# Fitting an antibody Fv to Thermosipho MoaD

This site on the molybdopterin synthase subunit MoaD from Thermosipho mixes aromatic and aliphatic side chains with charged groups and exposed backbone. A binder has to cover the greasy surface while compensating the polar groups for any water it displaces. All structures and binding effects described here come from computation rather than measurement.

Target sequence: MKVNFIGGIRYLIGIKELEVNFGNLDDIFKEISKKIGKTLNFIIDKENNKTFVVLKENGKELRFSVVIHNNGENILKKEQLEDGDLSIIMPVGGG

Starting Fv: VH: QVQLVQSGAEVKKPGASVKVSCKAFGYTFTNYDIHWVRQAPGQGLEWVGNIDTDDGETNYAQKFQGRVTMTRDTSISTAYMELSRLRSDDTAVYYCARLGNTPGYFDIWGQGTMVTVSS VL: DIQMTQSPSSVSASVGDRVTIACRASMSVQLILNWYQQRPGKAPQLLIYAAIILQSGVPSRFSGSGSGTDFTLTINSLQPEDFATYYCQQMDPDPSTFGGGTKLEIK

Numbering is sequential along each chain and follows no antibody scheme. Binder residues carry VH or VL, and residues without a prefix belong to the target. Each edit is compared with the current lead, initially the starting Fv.

## Step 1: VL Y49→D

VL Y49, a framework residue, lies against E57 and hydrogen-bonds to both E57 and N58. The predicted effect of aspartate here is strongly unfavorable for binding. The variant has no reliable pose, probably because it gives up the ring's reach and packing while bringing a negative charge toward E57.

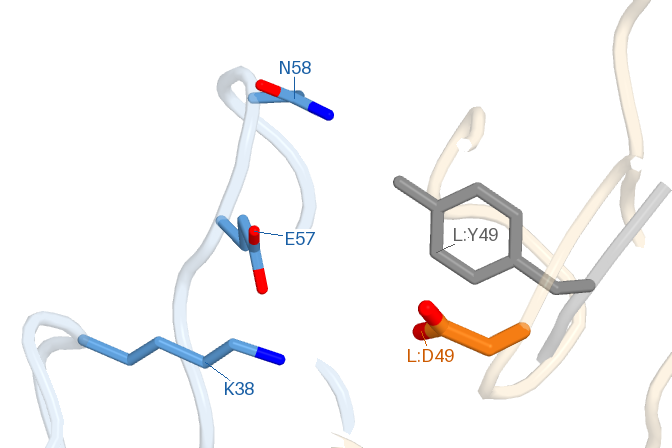
VL Y49→D near K38, E57 and N58, with the old side chain gray, the new one orange and target residues blue. In every panel, a dashed line is a polar contact in that particular model; the text counts only contacts that most of the models share.

## Step 2: VL L31→H

VL L31 in CDR-L1 has no persistent target contact at this stage. With histidine, modelled engagement is comparable to that of the current lead, which stays. The imidazole meets F64 and VL I32 picks up L12, but CDR-H3 loses a backbone hydrogen bond to K38 and contact with E57, so the changes may cancel.

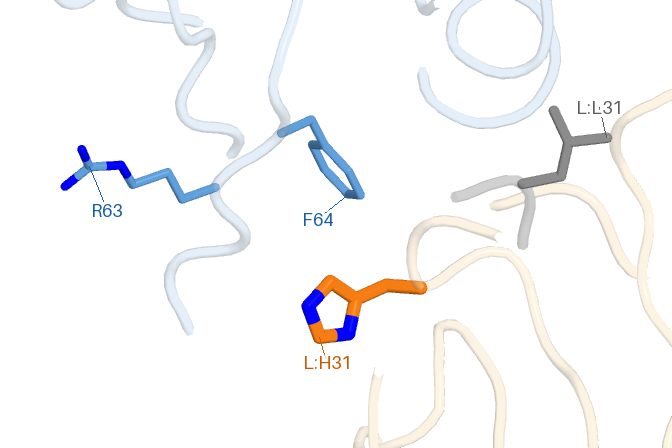
VL L31→H beside R63 and F64, with the old binder superposed on the new pose.

## Step 3: VH L99→K

VH L99 in CDR-H3 rests against Y11 on the target helix. Between the current lead and the lysine variant, the better predicted binder is the lead, by a wide margin. No dependable pose emerges with lysine. The likely cost is burying a charge where a nonpolar side chain covered the ring.

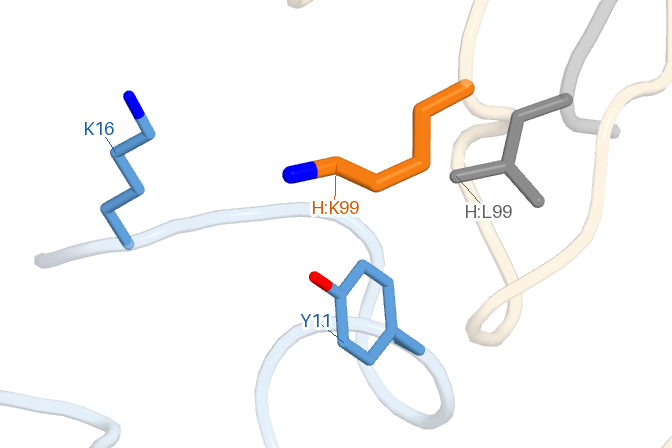
VH L99→K with Y11 and K16.

## Step 4: VL P93→L

VL P93 sits in CDR-L3 without consistently touching the target. With leucine in its place, predicted affinity falls. The complex is too uncertain for contacts to explain the loss, though a bulkier side chain may fit this part of the loop poorly.

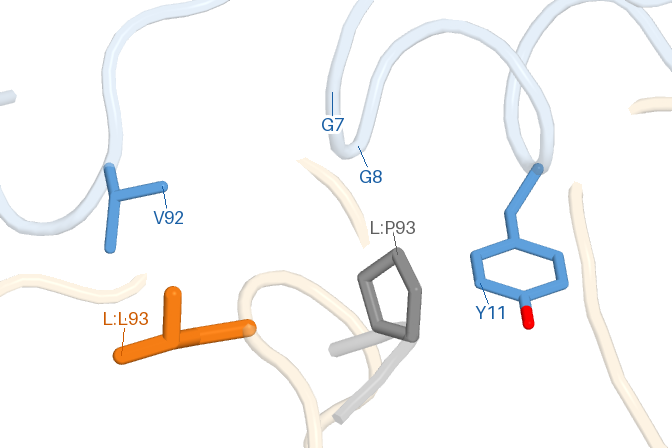
VL P93→L near G8, Y11 and target V92, with the variant superposed on the earlier pose.

## Step 5: VL D92→V

VL D92, also in CDR-L3, has no stable partner on the target. The valine variant is predicted to be the stronger binder and becomes the current lead. Valine only grazes G8, Y11 and target V92, so the benefit may come less from new packing than from removing an unpaired carboxylate beside a largely nonpolar surface.

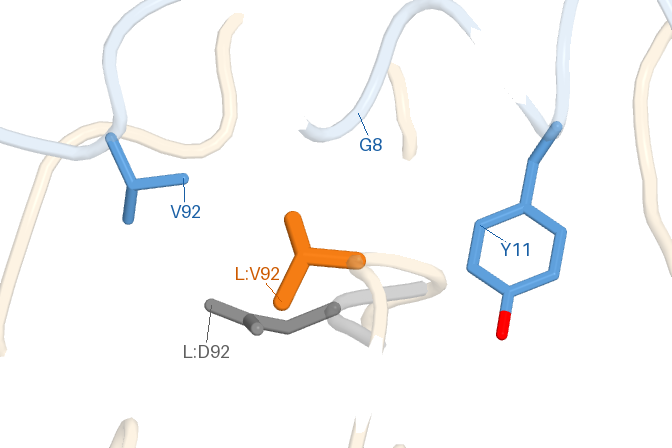
VL D92→V with G8, Y11 and target V92.

## Step 6: VL Q30→L

VL Q30 in CDR-L1 contacts F64, S65 and M90 and hydrogen-bonds to the S65 backbone. The computed effect of leucine is severely unfavorable for binding, and no convincing pose remains. Leucine offers hydrocarbon surface but cannot make that hydrogen bond, which may be what positions the loop against the strand.

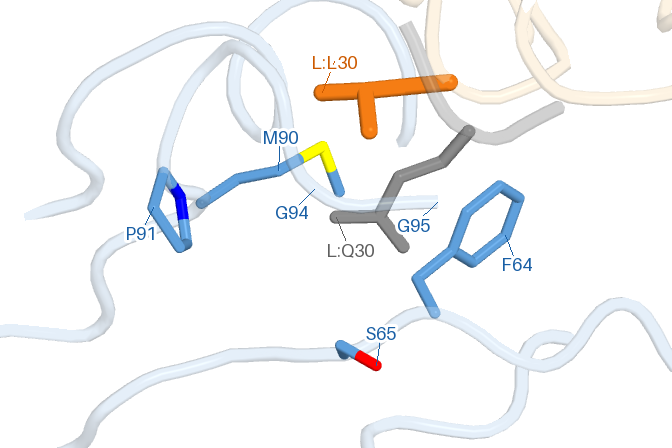
VL Q30→L near F64, S65, M90 and P91.

## Step 7: VL I32→F

In the current lead, VL I32 of CDR-L1 nestles against G8, F64 and M90. Phenylalanine leaves predicted engagement about the same and is not kept. The ring holds those contacts and adds L12. That gain is perhaps offset elsewhere: VL Q30 leaves M90, VL M91 leaves Y11, and VH E57 loses its salt bridge to K16.

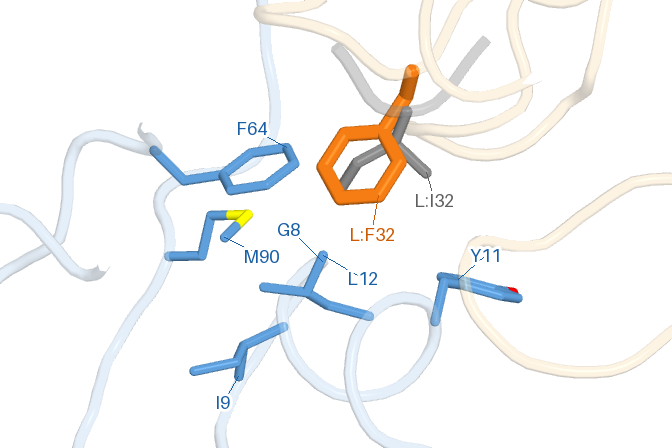
VL I32→F among G8, L12, F64 and M90.

## Step 8: VH P103→L

VH P103 in CDR-H3 touches L12 and target E57. Of the proline and leucine versions, the better predicted binder is the leucine variant, which becomes the current lead.

Leucine keeps both contacts, reaches L55 and forms a main-chain hydrogen bond with L12. Unlike proline, it has a backbone NH and leaves the main chain freer, so better backbone pairing and deeper packing may both contribute. These apparently outweigh VH T102 losing its L12 contact and its backbone bond to K38, and VL Q30 losing M90.

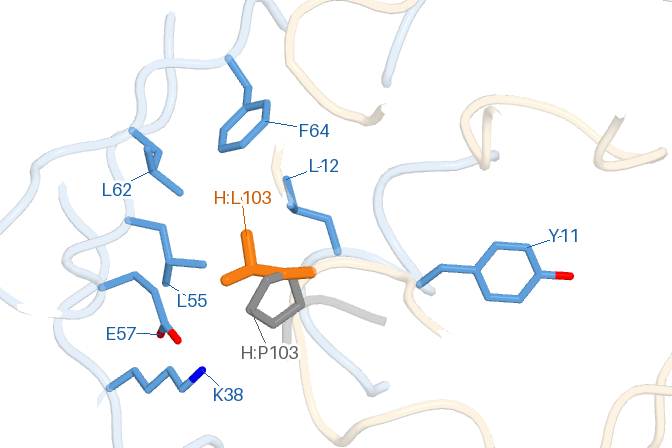
VH P103→L with L12, K38, L55 and target E57.

## Step 9: VH L99→V

VH L99 still lies against Y11. Shortening it to valine costs predicted affinity. Valine hardly reaches the ring, and VH T102 stops packing against K38, although VL I52 gains a backbone hydrogen bond to K60. Taken with the lysine result, this suggests that the position needs length as well as nonpolar character.

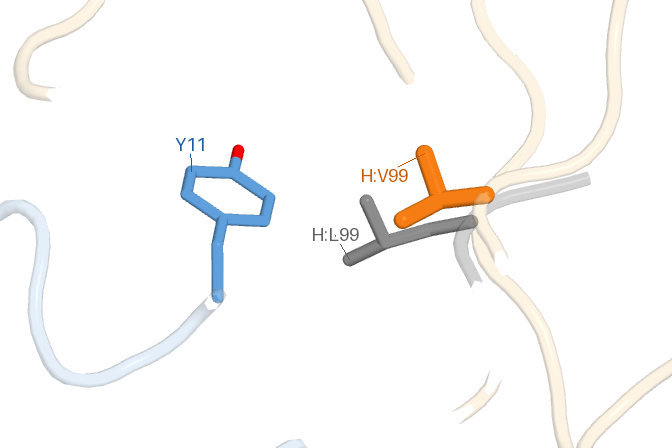
VH L99→V beside Y11.

## Step 10: VH L103→Y

VH L103 pairs with the L12 backbone and contacts L12, L55 and target E57. Built from the current lead, the tyrosine variant is the weaker predicted binder. It keeps touching E57 and adds a hydrogen bond there, but lets go of L12 and L55, while VH T102 loses its bond to K38. New contacts from VL I52 to K60 and VL V92 to target V92 seem too little compensation.

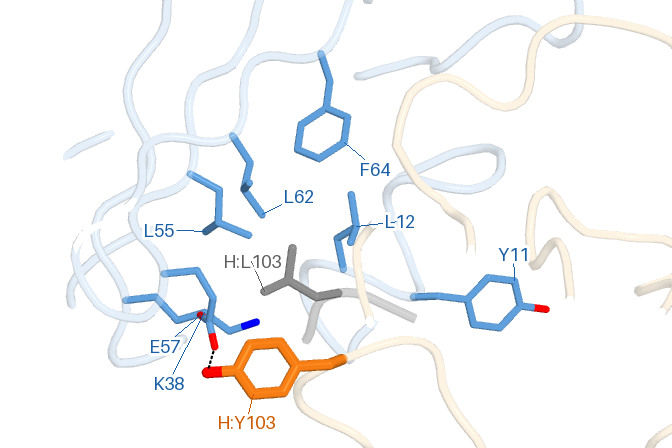
VH L103→Y near L12, K38, L55 and target E57.

## Step 11: VL Q30→E

VL Q30 now lies along F64 and S65, still bonded to the S65 backbone. The modelled effect of glutamate is unfavorable for binding. It retains these contacts and even adds a hydrogen bond to S65, so the contacts do not explain the loss. Desolvating a charged group in place of a neutral amide is a plausible cost.

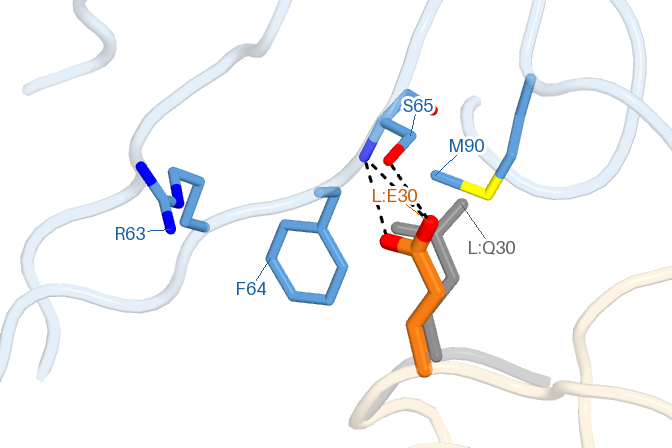
VL Q30→E with R63, F64, S65 and M90.

## Step 12: VL P93→S

In the current lead, VL P93 touches target V92. Serine improves predicted engagement, and this edit is carried forward. It touches the same residue, so the contacts offer no clear explanation. A small residue free of proline's ring may let CDR-L3 settle more comfortably, without the bulk that leucine brings.

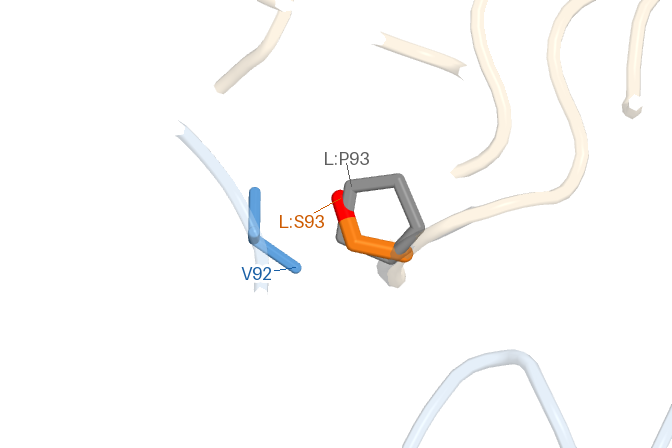
VL P93→S beside target V92.

## Step 13: VL V92→L

VL V92 now makes a main-chain hydrogen bond with G8 and leans on M90. Between the current lead and the leucine variant, neither is predicted to bind better, so valine stays. Leucine preserves both interactions, while VL I52 gains L62 and VH L103 loses F64. The position seems to accept either aliphatic side chain.

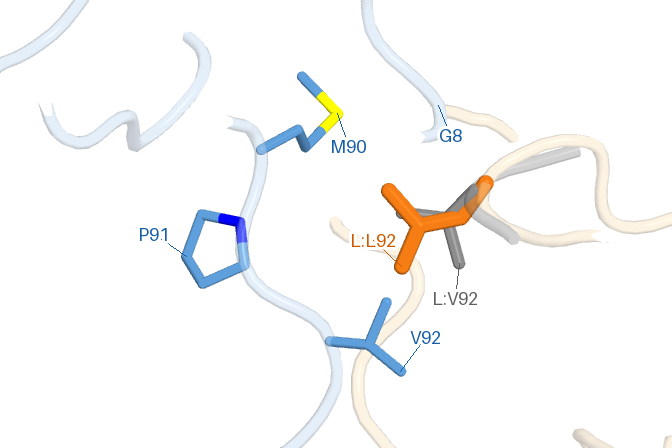
VL V92→L with G8, M90, P91 and target V92.

## Step 14: VL V92→D

This edit returns VL V92, with its G8 bond and M90 contact, to the starting aspartate. As a result, predicted affinity drops sharply. The backbone bond survives and VL I32 gains G8, but the packing on M90 goes. Farther away, VH H35 and VH N50 lose Y11, and VH L103 loses F64. As step 5 suggests, a carboxylate seems poorly suited here, and it may unsettle both domains' contacts.

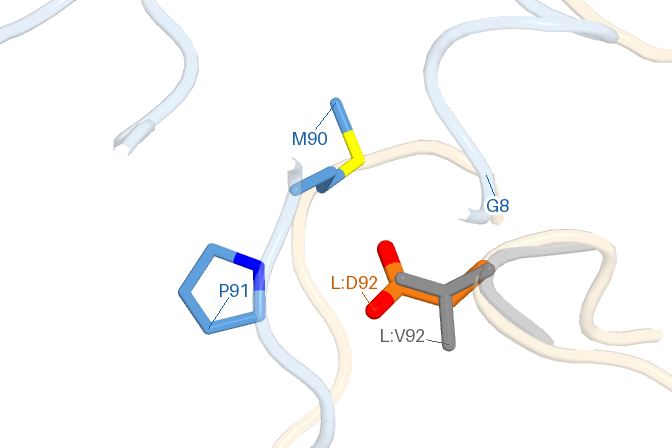
VL V92→D near G8, M90 and P91.

## Step 15: VL D94→L

VL D94 in CDR-L3 forms a salt bridge with R10 and both touches and hydrogen-bonds to Y11. The leucine variant is computed to bind neither more strongly nor more weakly, and is not kept.

Leucine retains only the Y11 packing. VH H35 and VH N50 lose Y11 and VH L103 loses L62, but new main-chain bonds join VH N101 to G14 and VH L103 to Y11. These may compensate, or the salt bridge may be worth little once desolvation is paid for.

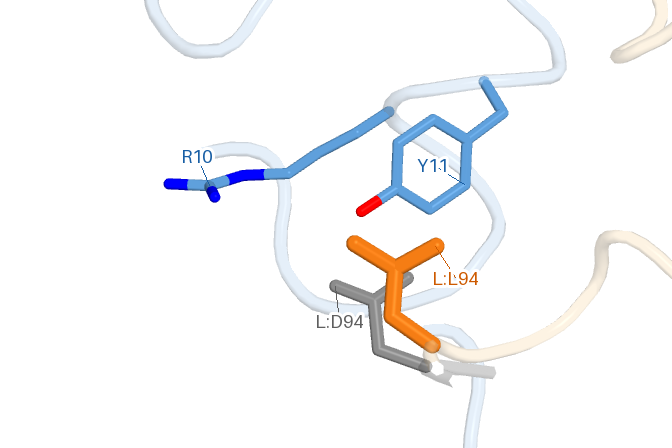
VL D94→L with R10 and Y11.

## Step 16: VL I32→Y

VL I32 now sits against F64 and M90. The predicted effect of tyrosine is unfavorable for binding. It keeps M90 and trades F64 for G8, Y11 and L12, hydrogen-bonding to the L12 backbone. Meanwhile VH L103 loses its packing on L12 and L55, and VH T102 its bond to K38. Phenylalanine is tolerated, albeit in an earlier lead, so the extra hydroxyl may be crowding CDR-H3.

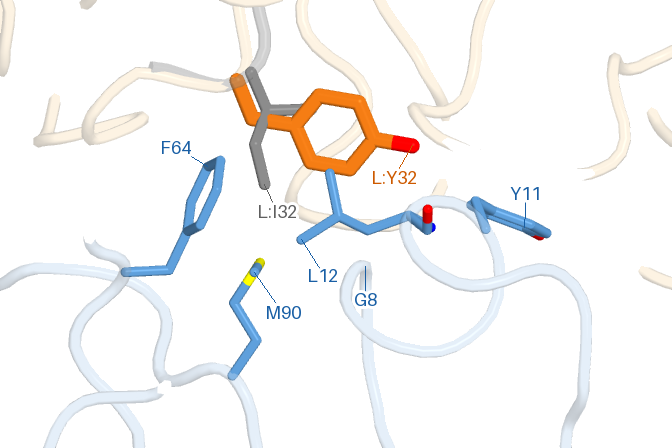
VL I32→Y among G8, Y11, L12, F64 and M90.

## Step 17: VL L31→F

VL L31 now contacts both L62 and F64. With phenylalanine, modelled engagement is greatly reduced relative to the current lead. The ring keeps only F64, and VH L103 loses its own contact with that residue. Histidine is tolerated in step 2, where this position starts out unengaged, so the larger ring may be a poor fit for a patch that is now more closely packed.

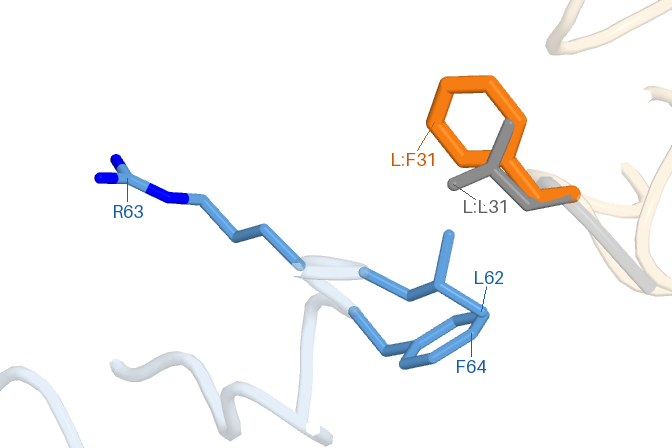
VL L31→F beside L62, R63 and F64.

## Step 18: VH L103→Y

This edit recurs in a lead that carries VL S93, where VH L103 pairs with the L12 backbone and touches L12, L55, target E57, L62 and F64. Of the two versions, neither is the better predicted binder, and leucine stays.

Tyrosine keeps everything except F64 and hydrogen-bonds to E57. VL I52 gains L62 and VL I53 gains K60, while VH T102 again loses its bond to K38. Retaining L12 and L55 probably explains the difference from step 10.

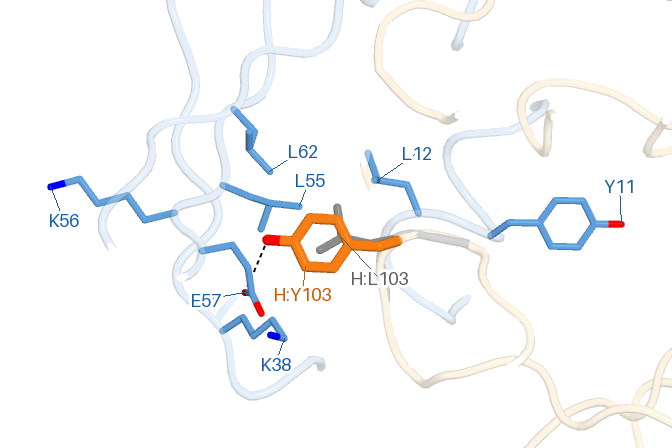
VH L103→Y with L12, L55, target E57 and L62.

## The best design and what the target asks for

The best design of the series combines VH P103→L, VL D92→V and VL P93→S. It is predicted to bind far better than the starting Fv, and its interface is modelled with confidence.

Final Fv: VH: QVQLVQSGAEVKKPGASVKVSCKAFGYTFTNYDIHWVRQAPGQGLEWVGNIDTDDGETNYAQKFQGRVTMTRDTSISTAYMELSRLRSDDTAVYYCARLGNTLGYFDIWGQGTMVTVSS VL: DIQMTQSPSSVSASVGDRVTIACRASMSVQLILNWYQQRPGKAPQLLIYAAIILQSGVPSRFSGSGSGTDFTLTINSLQPEDFATYYCQQMVSDPSTFGGGTKLEIK

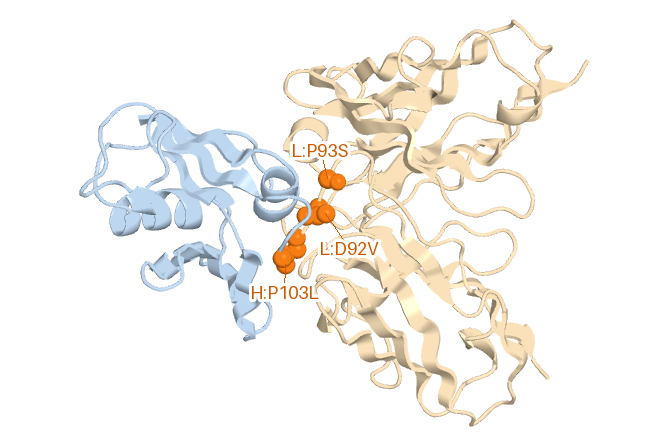
The whole final complex, with the target pale blue, the binder pale orange and side chains that differ from the start as orange spheres.

The predictions favor an aliphatic core fitted to the target's helix and strands. Leucine at VH 99 reaches Y11, and leucine at VH 103 spans L12, L55, L62 and F64 while pairing with the L12 backbone. VL L31 and VL I32 cover the patch formed by L62, F64 and M90. In CDR-L3, the preference is for valine or leucine at VL 92 and a small serine at VL 93.

Around that core, the models favor a neutral amide at VL 30 for the S65 backbone and tyrosine at VL 49 for target E57. VH D52, VH D55 and VH E57 form salt bridges with K16, though no edit tests their worth. The bridge from VL D94 to R10 appears replaceable.

The predictions argue against lysine or the shorter valine at VH 99, carboxylates at VL 30, VL 49 and VL 92, and leucine at VL 30 or VL 93. Aromatic replacements at VL 31, VL 32 and VH 103 at best break even. On this surface, the favored side chains are those that fill their own space while leaving the main contacts of neighboring loops in place.